The target was an acyl carrier protein from Eubacteriales.

Target sequence: MNDKLLEILDGTIGKQLTVNIAKIGEKDNLFDYGLDSIGFINVVIELEKQYDIFIDEDDLDLDTFNNIEHIRKYVQQKVDEKEL

Starting minibinder sequence: SKRKEYIEFFKKDFPKSEIFDFLFELMEKFLELIYNSNLSEEERERFIEDAKEDMRKRYEELKKEFGEEGDEEADENFENFLIIFDFLARYLR

Co-folded model of the target and the binder:
């Protein structure tokens, strides 16, 4: 099954991760698997670019914006808001 | 402040260095100036670019002062430092 978010994440930070992104649980903290500061920044930039959304400063929180589940829900919310 | 939290978080990815300690202090000062200024979008972009050029000149001066010229890893770290500054200037206003 194709998963656009996972493809973007794998293409952006897959090489720095310590395991294949498909083996990372959606609630697991990506910083525990090798994500670093530059990788995090690149993820934010790539998400804005690929989904044509704006990620709000107040929503960038290292304690929450650190796992696939949160990122997926957040991106879906912003895409839904854009299409209204 | 969220700005200070991000600076401390990103700083941990950098090696211990008097040069980078000074540079991160300078970054915080530029971010505070941006945050406390009522700049138009165009003025902010110009300020950010001018700040990056200033920090690059400071980095080159510090390398000479500390005798650390020719360190390719440090130069790469400096480019990452500028990426961090640009990101924070856009997102943590």
């Amino acid at each position: 099954m194709n998963d656009k978010l996972l493809e973007i994440l794998d293409g952006t930070i897959g090489k720095q991760l310590t395991v294949n992104i498909a083996k990372i649980g959606e609630k697991d903290n990506l910083f525990d698997y090798g994500l670093d500061s530059i990788g995090f920044i690149n993820v934010v930039i790539e998400l804005e670019k690929q989904y044509d959304i704006f990620i709000d400063e107040d929503d960038l929180d290292l304690d929450t914006f650190n796992n696939i589940e949160h990122i997926r829900k957040y991106v879906q919310q912003k895409v839904d808001e854009k299409e209204l | 402040s969220k700005r200070k939290e991000y600076i401390e978080f990103f700083k941990k990815d950098f090696p211990k260095s008097e040069i980078f300690d000074f540079l991160f202090e300078l970054m915080e000062k530029f971010l505070e100036l941006i945050y406390n200024s009522n700049l138009s979008e165009e003025e902010r972009e110009r300020f950010i670019e001018d700040a990056k050029e200033d920090m690059r000149k400071r980095y080159e001066e510090l390398k000479k002062e500390f005798g650390e010229e020719g360190d390719e890893e440090a130069d790469e770290n400096f480019e990452n430092f500028l990426i961090i500054f640009d990101f924070l200037a856009r997102y943590l206003r």

Every structure and every effect on binding described here was predicted by computation, not measured.

## Variant 1: Asp13 and Arg93

The binder received histidine in place of Asp13 and leucine in place of Arg93. Asp13, on helix 1, had hydrogen-bonded to the side chain and backbone of target Ser37, while the terminal Arg93 only grazed target Glu57. Against the target, this variant was predicted to perform worse than the starting design, which remained the running best. It had no reliable binding pose. Losing the serine bonds may have mattered, but the replacements were not separated.

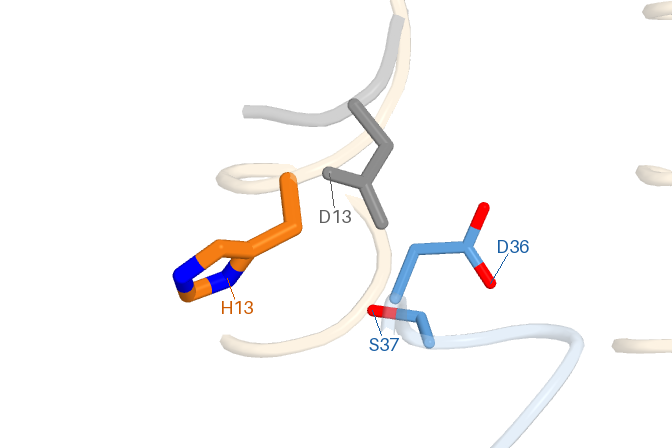
Histidine in place of Asp13 near target Asp36 and Ser37, with the old side chain gray, the new one orange and target residues blue. Dashes in these pictures mark polar contacts in a single prediction; a bond that most other predictions lack is treated as absent in the text.

## Variant 2: Phe87

Isoleucine went in place of Phe87, whose ring on helix 4 had rested against target Ile41, Val44 and Leu60. The model suggested that this left affinity lower than before, so phenylalanine stayed. The complex could not be placed with confidence; a smaller, branched side chain probably covered this hydrophobic patch poorly.

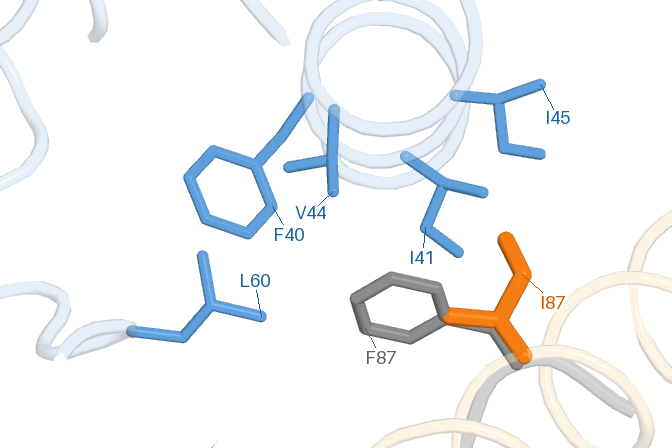
Isoleucine in place of Phe87, overlaid on the earlier design's pose, with target Phe40, Ile41, Val44, Ile45 and Leu60.

## Variant 3: Tyr91

Next came histidine in place of Tyr91, a helix 4 residue that had touched target Val44 and Leu60 and hydrogen-bonded to Glu48. With histidine included, the binder was expected to outbind the running best, and the replacement was kept. His91 gave up target Val44 but retained Leu60 and the Glu48 bond, packed against Glu48 and Phe54, and made a backbone-to-backbone hydrogen bond with Glu57. The smaller polar ring may have fitted better where acidic and hydrophobic surfaces meet.

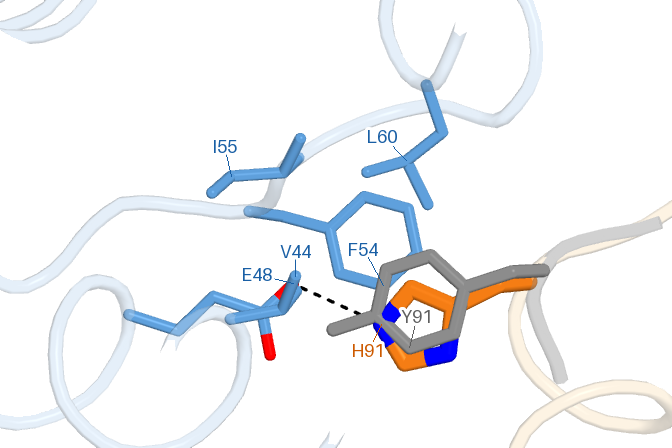
Histidine in place of Tyr91, with target Val44, Glu48, Phe54, Ile55 and Leu60.

## Variant 4: Leu92

This variant had phenylalanine in place of Leu92, just beyond helix 4, where leucine had leaned on target Glu57. It performed better than the running best in the prediction and took over. Phe92 reached target Leu60 as well as Glu57, so the larger ring likely extended the hydrophobic contact.

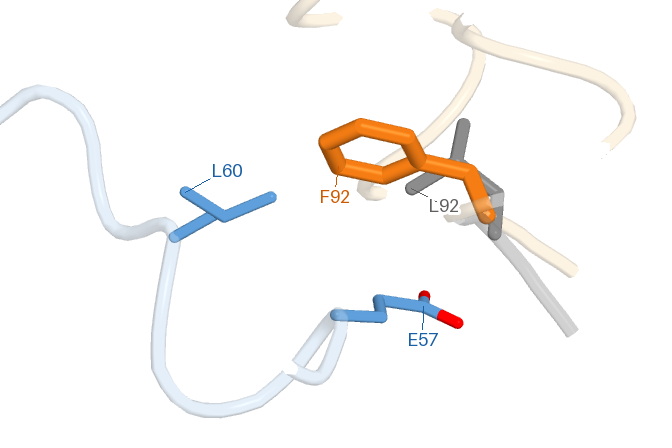
Phenylalanine in place of Leu92, beside target Glu57 and Leu60.

## Variant 5: Arg93

Glutamine was tried in place of Arg93, whose backbone by now hydrogen-bonded to target Glu57. Modelled affinity stayed about where it was, and arginine was retained. Glutamine made the same bond, as one would expect of a main-chain interaction.

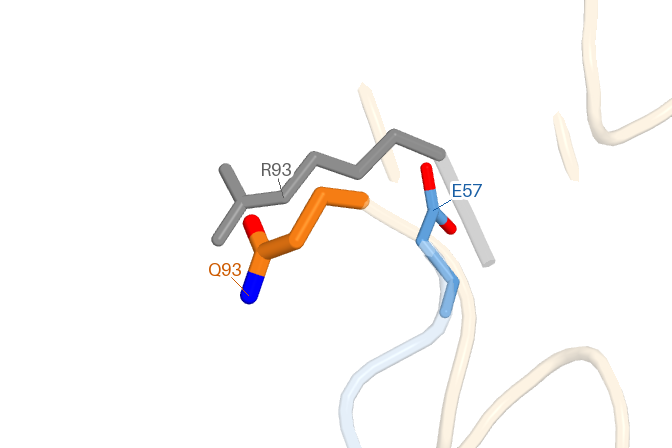
Glutamine in place of Arg93, beside target Glu57.

## Variant 6: Lys2 and Phe87

Histidine in place of Lys2 accompanied valine in place of Phe87. Lys2, on helix 1, had hydrogen-bonded to the backbone of target Glu57, and Phe87 had covered target Ile41 and Val44. With this pair, the binder was predicted to fall far below the running best, and both were dropped. No dependable pose emerged. Shrinking residue 87 was a plausible cause, as with isoleucine, though losing the lysine may have contributed.

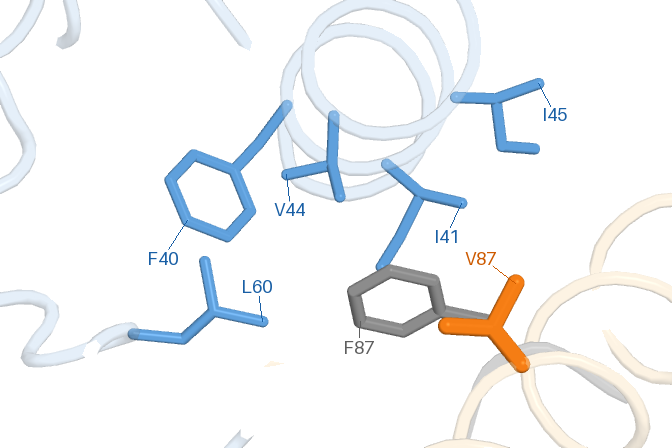
Valine in place of Phe87, with target Phe40, Ile41, Val44, Ile45 and Leu60.

## Variant 7: Tyr6, Phe87 and Phe92

Here the binder had isoleucine in place of Tyr6 and tyrosine in place of both Phe87 and Phe92. Tyr6, on helix 1, had touched target Leu60 and Leu62 and hydrogen-bonded to the Leu60 backbone. Phe87 had met target Ile41 and Val44, and Phe92 target Glu57 and Leu60. The variant's computed performance was far worse than that of the running best, and it was discarded. Its pose was too uncertain to assign blame, although removing one ring and adding hydroxyls to two others could have disrupted hydrophobic packing.

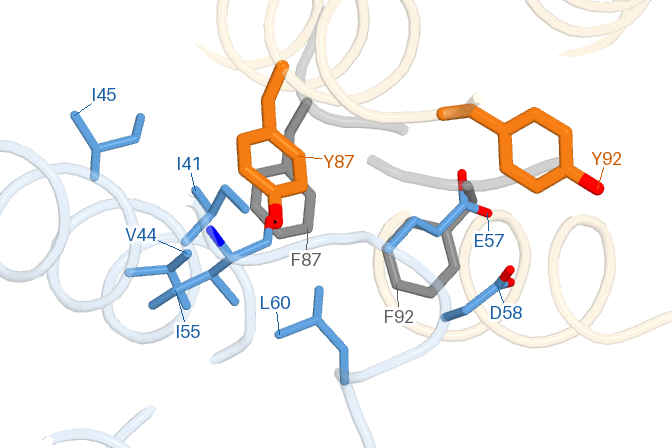
Tyrosine in place of Phe87 and Phe92, with target residues including Ile41, Val44, Glu57 and Leu60.

## Variant 8: Tyr6 and Glu45

Phenylalanine went in place of Tyr6, the neighbour of target Leu60 and Leu62, and aspartate in place of Glu45, on helix 3 with no lasting target contact. The model put affinity higher than before, and both were carried forward. Phe6 lost the hydrogen bond but nestled against target Phe40, Leu60, Asp61 and Leu62. Target Leu60 also regained a backbone bond from binder Lys2 and contact with Phe87. Removing the hydroxyl probably let the ring settle better, although this replacement was not tested alone.

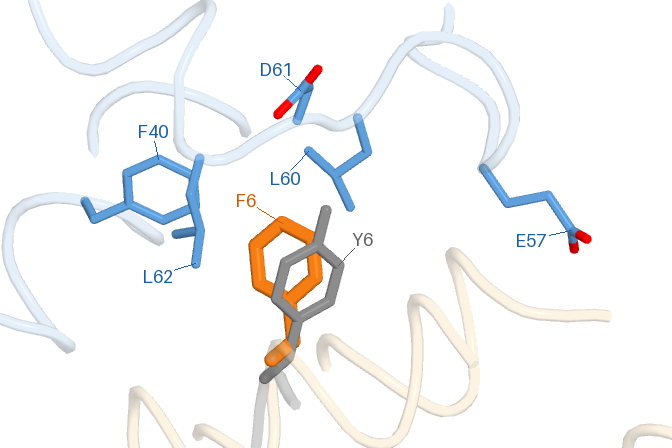
Phenylalanine in place of Tyr6, with target Phe40, Glu57, Leu60, Asp61 and Leu62.

## Variant 9: Phe6

Isoleucine was put in place of Phe6, which had contacted target Phe40 and Leu60 through Leu62. As long as it carried isoleucine, the binder was expected to underperform the running best by a wide margin, so Phe6 stayed. Ile6 only brushed target Leu60 and Leu62, and binder Lys2 lost its bonds to the target backbone, though Phe87 picked up target Phe40. Isoleucine apparently lacked the ring's reach.

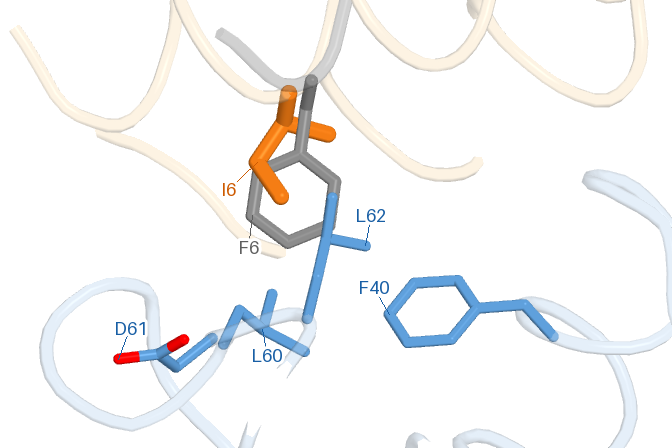
Isoleucine in place of Phe6, with target Phe40, Leu60, Asp61 and Leu62.

## Variant 10: Glu5 and Phe9

Helix 1 received aspartate in place of Glu5 and leucine in place of Phe9. Glu5 had grazed target Leu62, while Phe9 had lain against target Phe31 and Leu62. The variant was predicted to perform far worse than the running best and was set aside. Both new residues kept the same partners, so the contacts did not explain the drop.

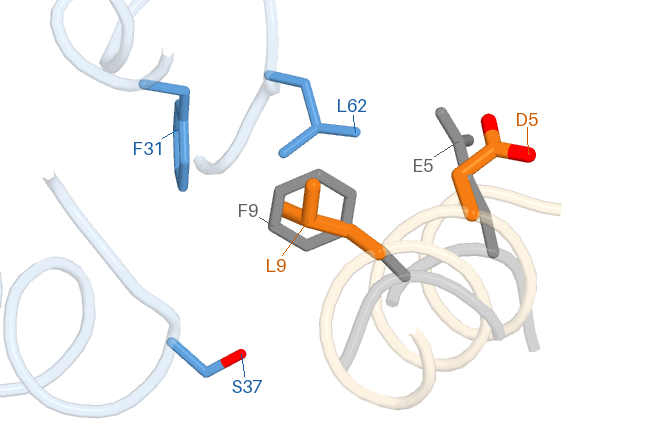
Leucine in place of Phe9 and aspartate in place of Glu5, with target Phe31, Ser37 and Leu62.

## Variant 11: Asn38

Glycine went in place of the binder's Asn38, a loop residue without persistent target contact. The model left affinity roughly unchanged, and asparagine stayed. Glycine did not engage the target either, which probably explained the indifference.

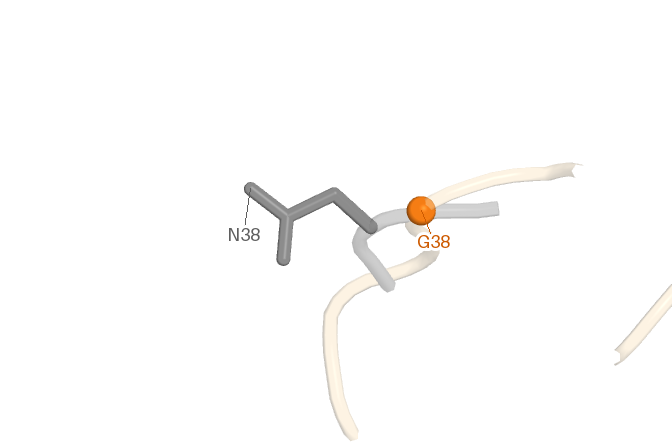
Glycine in place of binder Asn38, with no target residue near enough to draw.

## Variant 12: Phe81, Ile83 and Ile84

Helix 4 took leucine in place of both Phe81 and Ile83, and valine in place of Ile84. Phe81 had made no sustained target contact, Ile83 had touched target Ile38 and Ile41, and Ile84 only Ile41. With these included, the binder was predicted to outbind the running best, and all three were kept. Leu81 stayed off the target, while Leu83 and Val84 both met target Ile41. Binder Phe9 gained target Ser37, and binder Phe10 lost target Phe40. The helices may have repacked subtly, but no single replacement could be credited.

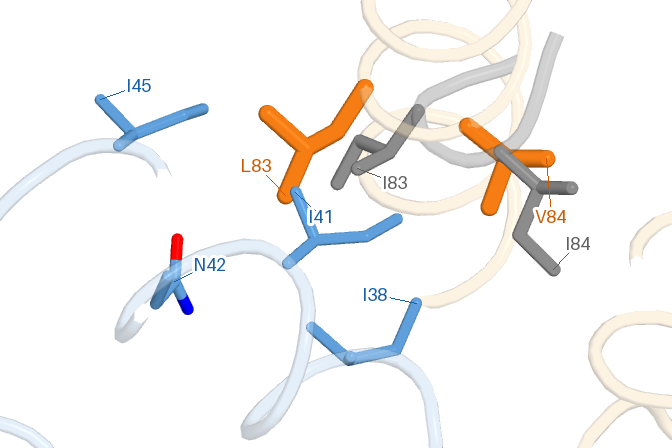
Leucine in place of Ile83 and valine in place of Ile84, with target Ile38, Ile41, Asn42 and Ile45.

## Variant 13: Phe87

Leucine was tried in place of Phe87, which had spanned target Ile41, Val44 and Leu60. Against the target, this variant was computed to perform far worse than the running best, and it was dropped. Leu87 held Ile41 and Val44 but missed Leu60, suggesting that hydrophobicity without the ring's size and shape was not enough.

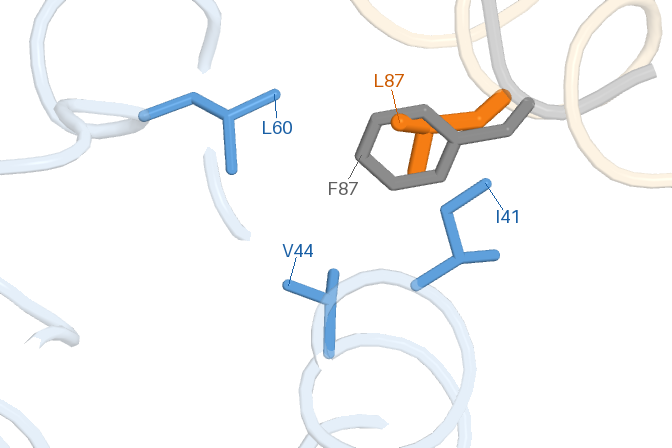
Leucine in place of Phe87, with target Ile41, Val44 and Leu60.

## Variant 14: Lys2, Val84 and Arg93

This variant combined methionine in place of Lys2, phenylalanine in place of Val84 and histidine in place of Arg93. Lys2 had bonded to the backbones of target Glu57 and Leu60, Val84 had touched target Ile41, and the Arg93 backbone had bonded to Glu57. The model suggested much lower affinity than before, and none was kept. Met2 lay against target Asp58, Leu60 and Asp61 without hydrogen bonds, while the other two kept their contacts. Binder Phe10 shifted from target Ile41 to Ile38, and Phe87 gained target Ile45. The lost lysine bonds, crowding by Phe84, or both could have been responsible.

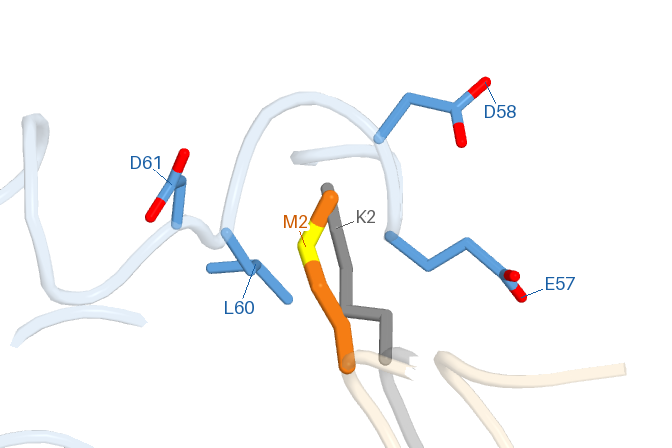
Methionine in place of Lys2, with target Glu57, Asp58, Leu60 and Asp61.

## Variant 15: Phe6

Glutamate went in place of Phe6, then seated against target Phe40, Leu60 and Leu62. With glutamate present, the binder was expected to trail far behind the running best, so the ring was retained. Glu6 found no stable contact, Lys2 lost its bonds to the target backbone, and Phe87 lost target Leu60. A carboxylate was probably ill suited to a hydrophobic site bordered by acidic residues.

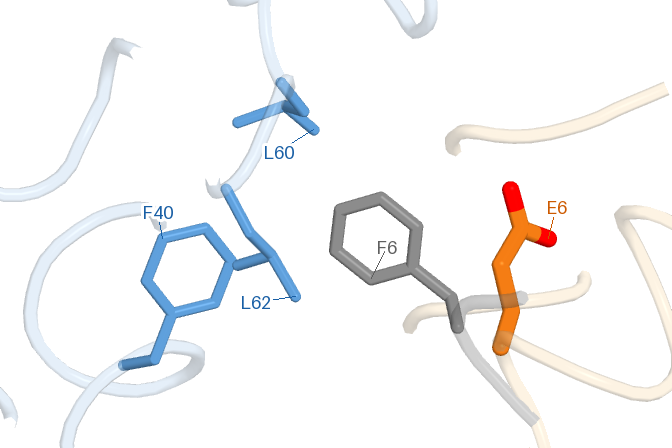
Glutamate in place of Phe6, with target Phe40, Leu60 and Leu62.

## Variant 16: Phe92

Histidine was put in place of Phe92, which had rested on target Glu57 and Leu60. The variant performed far worse than the running best in the prediction and was not kept. His92 touched Glu57 and made a backbone hydrogen bond to it, but lost Leu60. Binder Lys2 traded its hydrogen bonds for packing against Glu57, and Phe6 lost target Phe40. The polar ring seemed to loosen this whole corner.

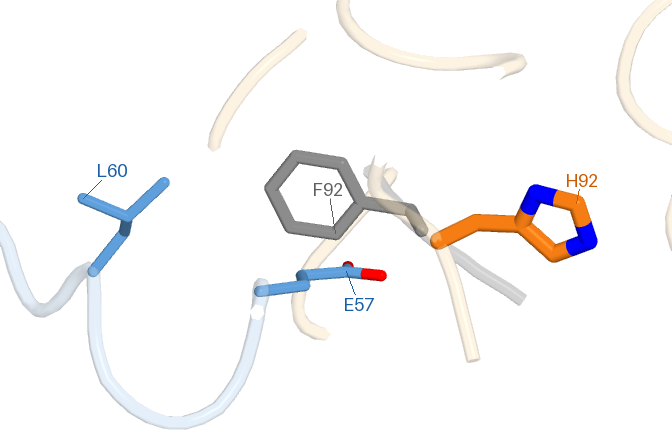
Histidine in place of Phe92, beside target Glu57 and Leu60.

## Variant 17: Glu5, Phe92 and Arg93

Tyrosine went in place of both Glu5 and Phe92, and phenylalanine in place of Arg93. Glu5 had skimmed target Leu62, Phe92 had covered target Glu57 and Leu60, and the Arg93 backbone had bonded to Glu57. Modelled affinity was far lower than before, and the running best stood. Tyr5 packed against Leu62, but Tyr92 and Phe93 merely brushed Glu57. Binder Phe6 also lost target Phe40, and His91 lost Leu60. Disengagement of the binder's tail was a likely cause, though no replacement was isolated.

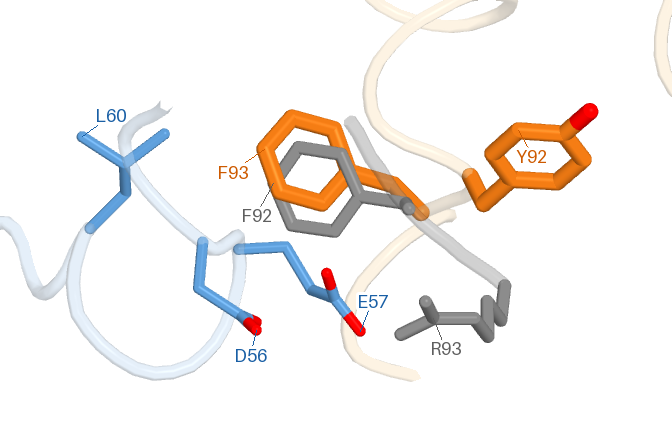
Tyrosine in place of Phe92 and phenylalanine in place of Arg93, with target Asp56, Glu57 and Leu60.

## What the predictions favored

Variant 12 was the overall best, with a confidently modelled interface and predicted binding far better than the start. It carried Phe6, Asp45, Leu81, Leu83, Val84, His91 and Phe92.

Final sequence: SKRKEFIEFFKKDFPKSEIFDFLFELMEKFLELIYNSNLSEEERDRFIEDAKEDMRKRYEELKKEFGEEGDEEADENFENLLLVFDFLARHFR

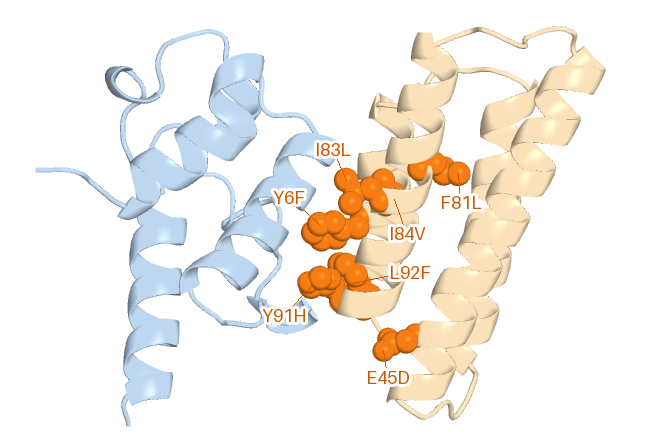
The whole final complex, with the target pale blue, the binder pale orange and side chains that differ from the start as orange spheres.

The predictions favored phenylalanine at binder positions 6, 87 and 92, surrounding target Leu60 and reaching Phe40, Ile41, Val44 and Leu62. Binder Phe9 and Phe10 extended that surface toward target Phe31, Ser37 and Ile41, and modest aliphatic side chains at 83 and 84, favored as part of a joint change, also met Ile41.

At the edges, histidine was preferred to tyrosine at binder position 91, beside target Glu48. The best design also kept Lys2 bonded to the target backbone and Asp13 to target Ser37, though neither was tested alone. Binder positions 38 and 93 tolerated glycine and glutamine respectively.

The clearest things to avoid were aliphatic substitutes for the rings at 6 and 87, a negative charge at 6 and histidine at 92. Tyrosine at any of those three positions, and leucine at 9, also fared less well in the predictions, though only in comparisons involving other replacements.